# Reviewing minibinder mutations against a DUF3347 domain-containing protein

The target was a DUF3347 domain-containing protein from the Flavobacteriaceae, and the binder was a helical minibinder of 63 residues.

Target sequence: MKKRLRSLITMSLVAGSLVLYSCGDNKKEQDETVTEEKHEMNESSEEMKSEEMAQTSTAEFNNEKVHKAFQQYISVKDALVQTDAEATSNAAAELQTTLQEENSEIAEIAGRLSAEKNVNVQREIFSELTAAMDPVLKGAISSGKIYKQFCPMAFEGKGDYWYATSEEIRNPYFGDKMLKCGRVDETIQ

Starting binder: QNISEEEEERLMVLVEELAELVRSGKISEEKKKEMLKELIEAAEASEEKFQEAERMIRELLNQ

Structure prediction before any mutation:
Amino acid sequence: MKKRLRSLITMSLVAGSLVLYSCGDNKKEQDETVTEEKHEMNESSEEMKSEEMAQTSTAEFNNEKVHKAFQQYISVKDALVQTDAEATSNAAAELQTTLQEENSEIAEIAGRLSAEKNVNVQREIFSELTAAMDPVLKGAISSGKIYKQFCPMAFEGKGDYWYATSEEIRNPYFGDKMLKCGRVDETIQ
Amino acid sequence: QNISEEEEERLMVLVEELAELVRSGKISEEKKKEMLKELIEAAEASEEKFQEAERMIRELLNQ
């Protein structure tokens, strides 16, 4: 009944094909001339905006570069939730560019994340990125709330953290395998 | 295969119990990692195997 080995292989194929949200009607919301590229960008943009707005929590930062970097960090997290190594790399490259003159430590980590093709190694680097972002986000937030979340099962039970714009748990270390693994550990305001 | 929300909740409780076994000296941190891997595999395999793993951890806590 719970012979999940075949199902795990199937889930990998599904995740790699972007069928979760990319096969929906969003591919058809625009002109169909260049559907694959357009659809992916539209869905990512729409999904990000929806998540931020659904929380009604609009964190503000006293530094415009930090605010943009946080949005890009959330894009990286959401790509890892989808187990999408390419989207993860692309979002990390944008983050690297945003902070390369402002925070060389974070820019270096984001660069390594962008260059990595294995989603599980990306998750290890994302842990470093989260830790480096922590003092920057705490130092710059001026209003609203962001949430530092924790899954005790990440990395073989070591546990690890991520930031989110909502209390909803969408785990970037496991993706769909254990999407709801986690809790809000700290509210930053 | 995906682990259900109910199974995730049970796993989170068990992870805290494994942490208590480490704090009390009953298992090492390395053993905790091994047991967690086995616990997740049991949950993926069947309810029977998952319940057996839960029982074993609870018995260790009570020693």

The site lay mainly on two loop stretches of the target, one carrying Pro152, Met153, Glu156 and Gly157, the other running from Lys177 to Gly182. The binder faced them with its first two helices. All structures and outcomes here came from computational prediction, and none was measured in a laboratory. Each step mutated the best design so far, the incumbent, and was compared with it.

## Step 1: E8M/K37R

E8M/K37R was predicted to help binding greatly. In the binder's first helix, Glu8 had lain against target Met178 and Lys180 while hydrogen bonding to the backbone from Leu179 to Cys181. Met8 gave up those bonds and packed against Met178, Lys180 and Cys181. Position 37, in the second helix, made no lasting contact as either lysine or arginine.

The binder shifted, and its N-terminal loop let go of the target. Its Met12 reached target Cys181, its Ile40 reached Met153, and its Glu16 formed a salt bridge with Arg183. A flexible, nonpolar methionine plausibly suited this sulfur-rich patch better than a carboxylate, which is costly to bury, although neither mutation was tested alone. Both were carried forward.

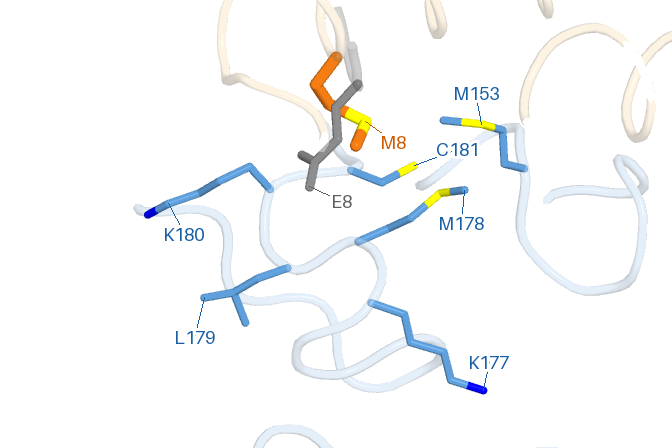
E8M beside target Met178, Lys180 and Cys181, with the old side chain in gray, the new one in orange and target residues in blue. In every panel, a dashed line is a polar contact in that particular model; a bond that most other predictions lack is treated as absent in the text.

## Step 2: M8I/V15I

After M8I/V15I, the modelled interface was about as stable as before. Ile8 kept methionine's partners, while Ile15, further along the first helix, added target Gly157 to valine's contacts with Pro152 and Met153. The binder's Ile3 returned to the target, but its Glu16 salt bridge, Met12 contact with Gly182 and Ile40 contact with Met153 disappeared. Gains and losses may have cancelled, and the incumbent stayed.

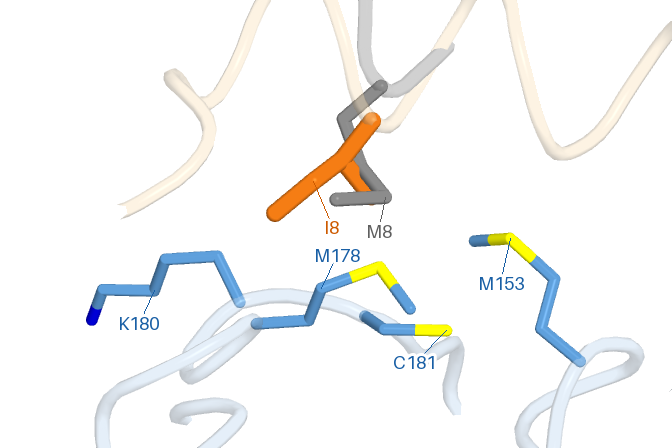
M8I with target Met153, Met178, Lys180 and Cys181.

## Step 3: K33R

The K33R variant was a weaker predicted binder than the incumbent. Lys33, in the binder's second helix, had only grazed target Glu156, whereas arginine settled against it in a shifted pose. The charge was conserved and the contact grew, so the contacts did not explain the loss. Lysine was retained.

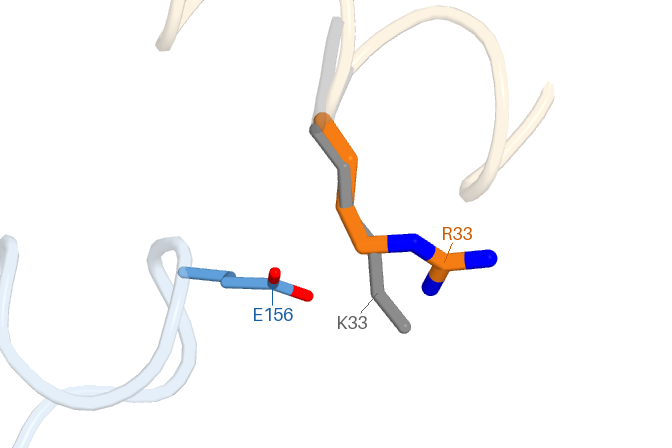
K33R near target Glu156, with the old binder laid onto the new pose.

## Step 4: M8F

M8F was predicted to hurt binding severely. Where the binder's Met8 had fitted against target Met178, Lys180 and Cys181, phenylalanine left the model unable to place the binder reliably. Since both side chains are hydrophobic, shape was the likely problem: a rigid ring cannot bend along a surface as methionine can.

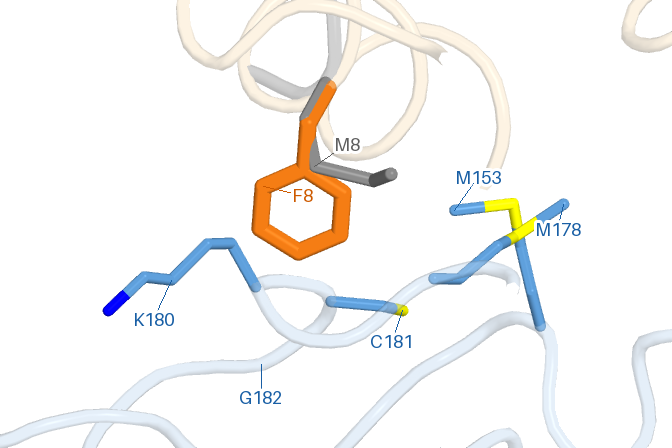
M8F near target Met178, Lys180 and Cys181, with the variant laid onto the earlier design's pose.

## Step 5: K32Q/L36K

With K32Q/L36K, the computed interface was far less stable. In the second helix, Lys32 had rested on target Gly157 and hydrogen bonded to its backbone, and Leu36 had covered Met153 and Glu156. The variant had no dependable binding position. Shortening and neutralizing the lysine may have broken its bond, and a charge at position 36 may have spoiled the nonpolar packing, but the two effects could not be separated.

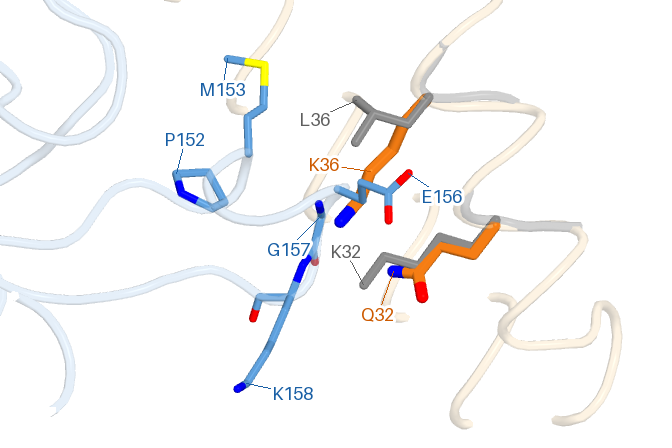
L36K and K32Q near target Met153, Glu156 and Gly157, with the variant laid onto the earlier design's pose.

## Step 6: V15T

The V15T variant was a much stronger predicted binder than the incumbent. The pose shifted, but the binder's Thr15 touched target Pro152 and Met153 just as valine had. Threonine keeps valine's branched shape while swapping a methyl for a hydroxyl, which might suit a partly exposed spot beside a loop. No new hydrogen bond appeared, however, and the contacts left the gain unexplained. The incumbent became E8M/V15T/K37R.

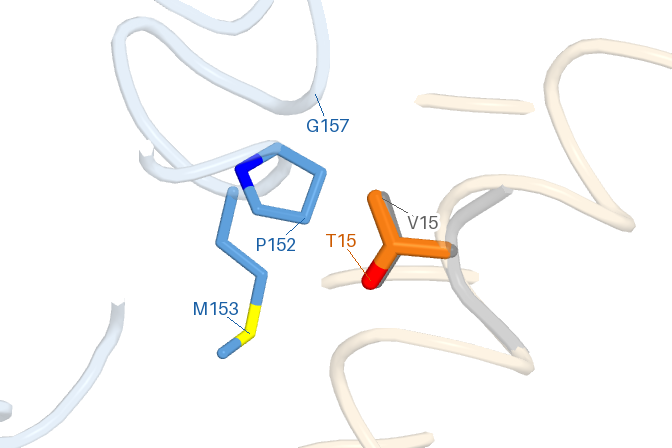
V15T beside target Pro152, Met153 and Gly157, with the old binder laid onto the new pose.

## Step 7: M8R

M8R was expected to weaken binding sharply. The binder's Arg8 hydrogen bonded to the backbone of target Lys180 and still touched Lys180 and Cys181, but it lost methionine's contact with Met178. The second helix also loosened: Lys32 stopped packing against target Gly157, Leu36 left Met153, and Ile40 left Met178. A backbone hydrogen bond apparently could not pay for the lost packing and a positive charge beside the target's lysine.

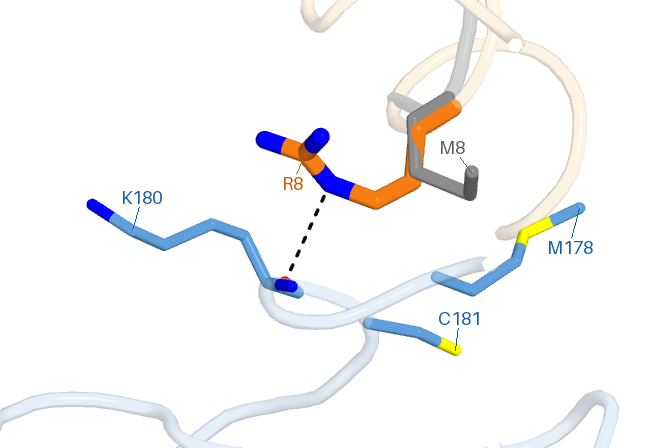
M8R with target Met178, Lys180 and Cys181, the old binder laid onto the new pose.

## Step 8: L11F/L36K

The predicted interface after L11F/L36K was much less stable. The binder's Leu11 and Leu36 had both touched target Met153, one from each helix. In a different pose, Phe11 spread across Pro152, Met153 and Gly157, while Lys36 abandoned Met153 and Glu156 for Gly157. L36K had now appeared in two poor variants, which cast suspicion on it, though the bulkier ring could also have displaced the binder.

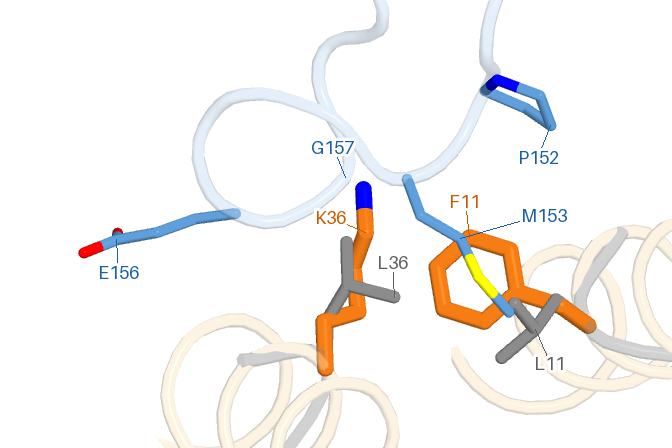
L36K and L11F near target Pro152, Met153, Glu156 and Gly157, with the old binder laid onto the new pose.

## Step 9: E34D

The E34D variant was predicted to bind about as well as the incumbent. Position 34, in the binder's second helix, had no persistent target contact before or after, despite a shift in pose. Shortening a side chain outside the interface while keeping its charge apparently mattered little, and Glu34 stayed.

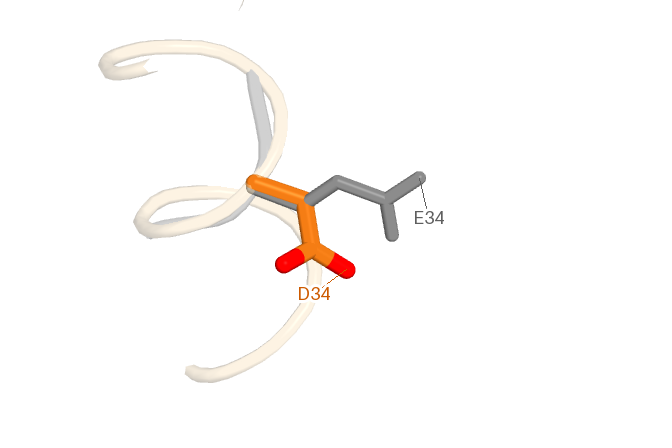
E34D, with the old binder laid onto the new pose and no target residue close enough to be drawn.

## Step 10: E7Y/Q63W

E7Y/Q63W was computed to harm binding substantially. Glu7, early in the binder's first helix, had packed against target Lys27 and formed a salt bridge with it. Uncharged Tyr7 held no contact, and the binder's Leu36 also slipped off Glu156. The C-terminal position 63 stayed clear of the target as glutamine or tryptophan. The missing charge pair was the more direct explanation, although it was not isolated.

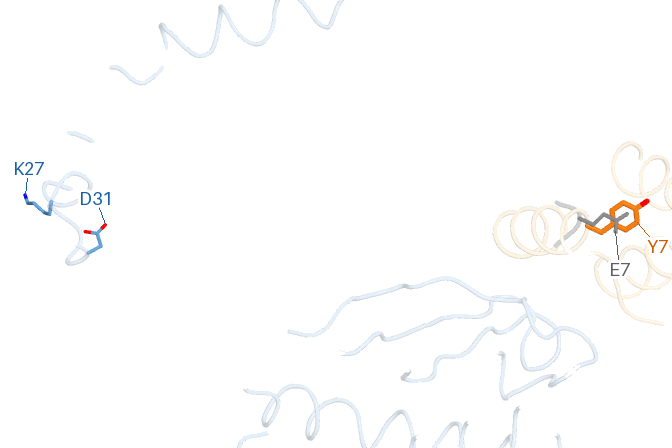
E7Y near target Lys27 and Asp31.

## Step 11: A43P/S46A

Following A43P/S46A, the modelled interface was far less stable. The backbone of Ala43, late in the binder's second helix, had hydrogen bonded to target Lys27, which Ser46 in the next loop had brushed. Both contacts vanished, and the binder's Leu36 lost Met153 and Glu156. Proline lacks the amide hydrogen that a helix needs and may have distorted this one, though removing the serine hydroxyl could have contributed.

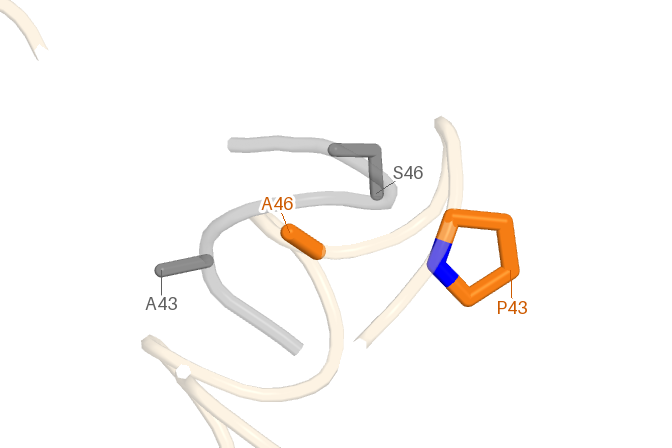
A43P and S46A, with the old binder laid onto the new pose and no target residue near enough to be shown.

## Step 12: S4K/K31V

The S4K/K31V variant was a weaker binder in the prediction. Neither the binder's Ser4, in the opening loop, nor its Lys31, in the second helix, had held a target contact. Lys4 made none either, but Val31 grazed Leu8, Ser12 and Tyr21 near the target's N-terminus. The binder's Glu34, Met35 and Glu38 also met that segment, while its Met8 lost Lys180. The added contacts seemed to be poor compensation for loosening the main site.

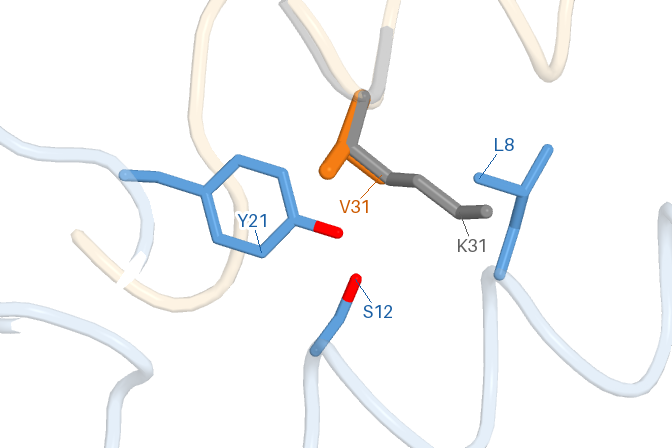
K31V near target Leu8, Ser12 and Tyr21, with the old binder laid onto the new pose.

## Step 13: A43V

A43V made little difference to predicted binding and was not kept. The binder's Val43 lost alanine's backbone hydrogen bond to target Lys27, and its Ile40 lost Met153. Both contacts therefore looked dispensable here, suggesting that A43P/S46A had suffered from more than the missing bond.

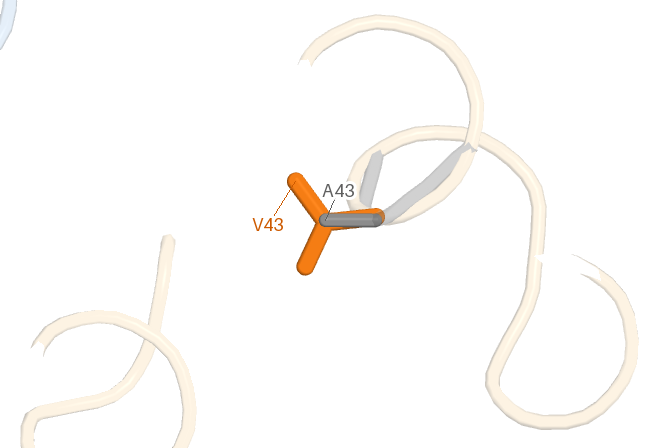
A43V, with the old binder laid onto the new pose and no target residue within drawing range.

## Step 14: E6I/L36V

The computed interface after E6I/L36V was less stable. Position 6, in the binder's first helix, stayed out of contact. The shorter Val36 kept target Glu156 and picked up Gly157, but no longer reached Met153. The binder's Ile40 gained Phe174, while its Lys33 lost the salt bridge it made with Glu156 in this incumbent. Leucine's reach to Met153 plausibly mattered, though E6I could have shared the cost.

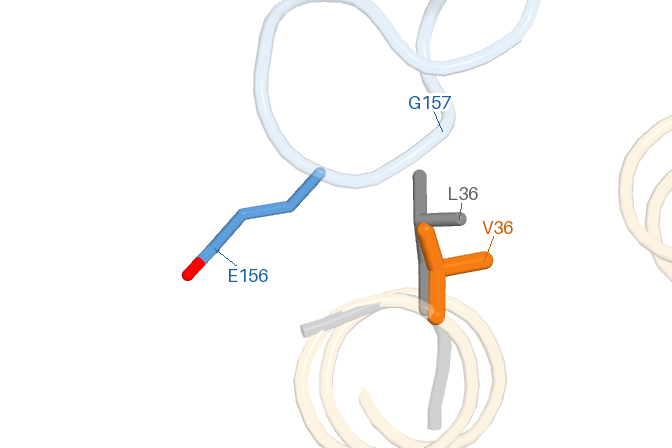
L36V beside target Glu156 and Gly157, with the old binder laid onto the new pose.

## Step 15: M8Y/K49L

The M8Y/K49L variant was predicted to be a far weaker binder than the incumbent. In a shifted pose, the binder's Tyr8 retained methionine's contacts with target Met178, Lys180 and Cys181. In the third helix, Leu49 lightly touched target Leu8, where lysine had made no contact. These contacts did not account for the loss, but the result echoed M8F and suggested that rings fitted poorly at position 8, with K49L's share unknown.

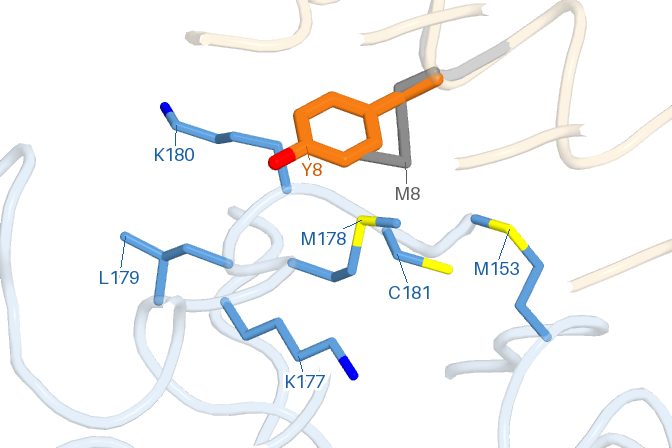
M8Y with target Met178, Lys180 and Cys181, the old binder laid onto the new pose.

## The resulting design

The best design was E8M/V15T/K37R. It had a confidently modelled interface and was predicted to bind far better than the starting binder.

Final binder: QNISEEEMERLMVLTEELAELVRSGKISEEKKKEMLRELIEAAEASEEKFQEAERMIRELLNQ

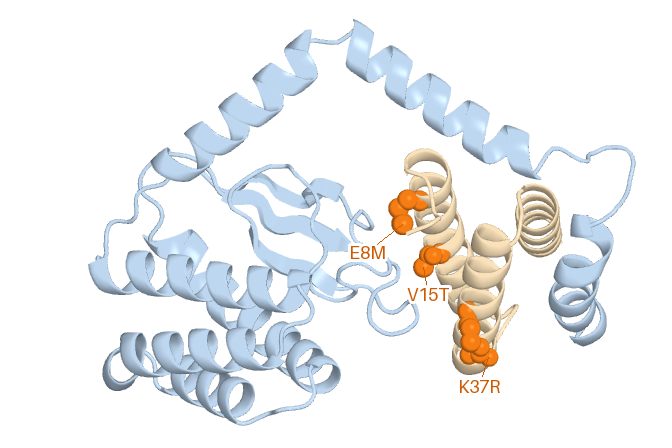
The whole final complex, with the target in pale blue, the binder in pale orange and the side chains that differ from the start as orange spheres.

## What the target wanted from a binder

The predictions favored nonpolar, non-aromatic packing on the target's two loops. Binder position 8 suited methionine against target Met178, Lys180 and Cys181, and isoleucine was tolerated alongside V15I. Around target Pro152 and Met153, the favored design placed Leu11, Met12, Thr15, Leu36 and Ile40. Threonine at 15 was the only gain traced to a single mutation. Every variant replacing Leu36 lost the Met153 contact or a reliable pose and fared worse, though each carried another mutation.

Charged binder residues bordered this core, with Glu7 meeting target Lys27, Glu16 meeting Arg183, Lys32 meeting the Gly157 backbone, and Lys33 meeting Glu156. The predictions preferred lysine to arginine at 33 and disfavored arginine or an aromatic ring at 8. On the less certain evidence of paired mutations, they also argued against removing the charge at 7 or 32, placing phenylalanine at 11, lysine or valine at 36 or proline at 43, and adding hydrophobic side chains that brushed the target's N-terminal segment.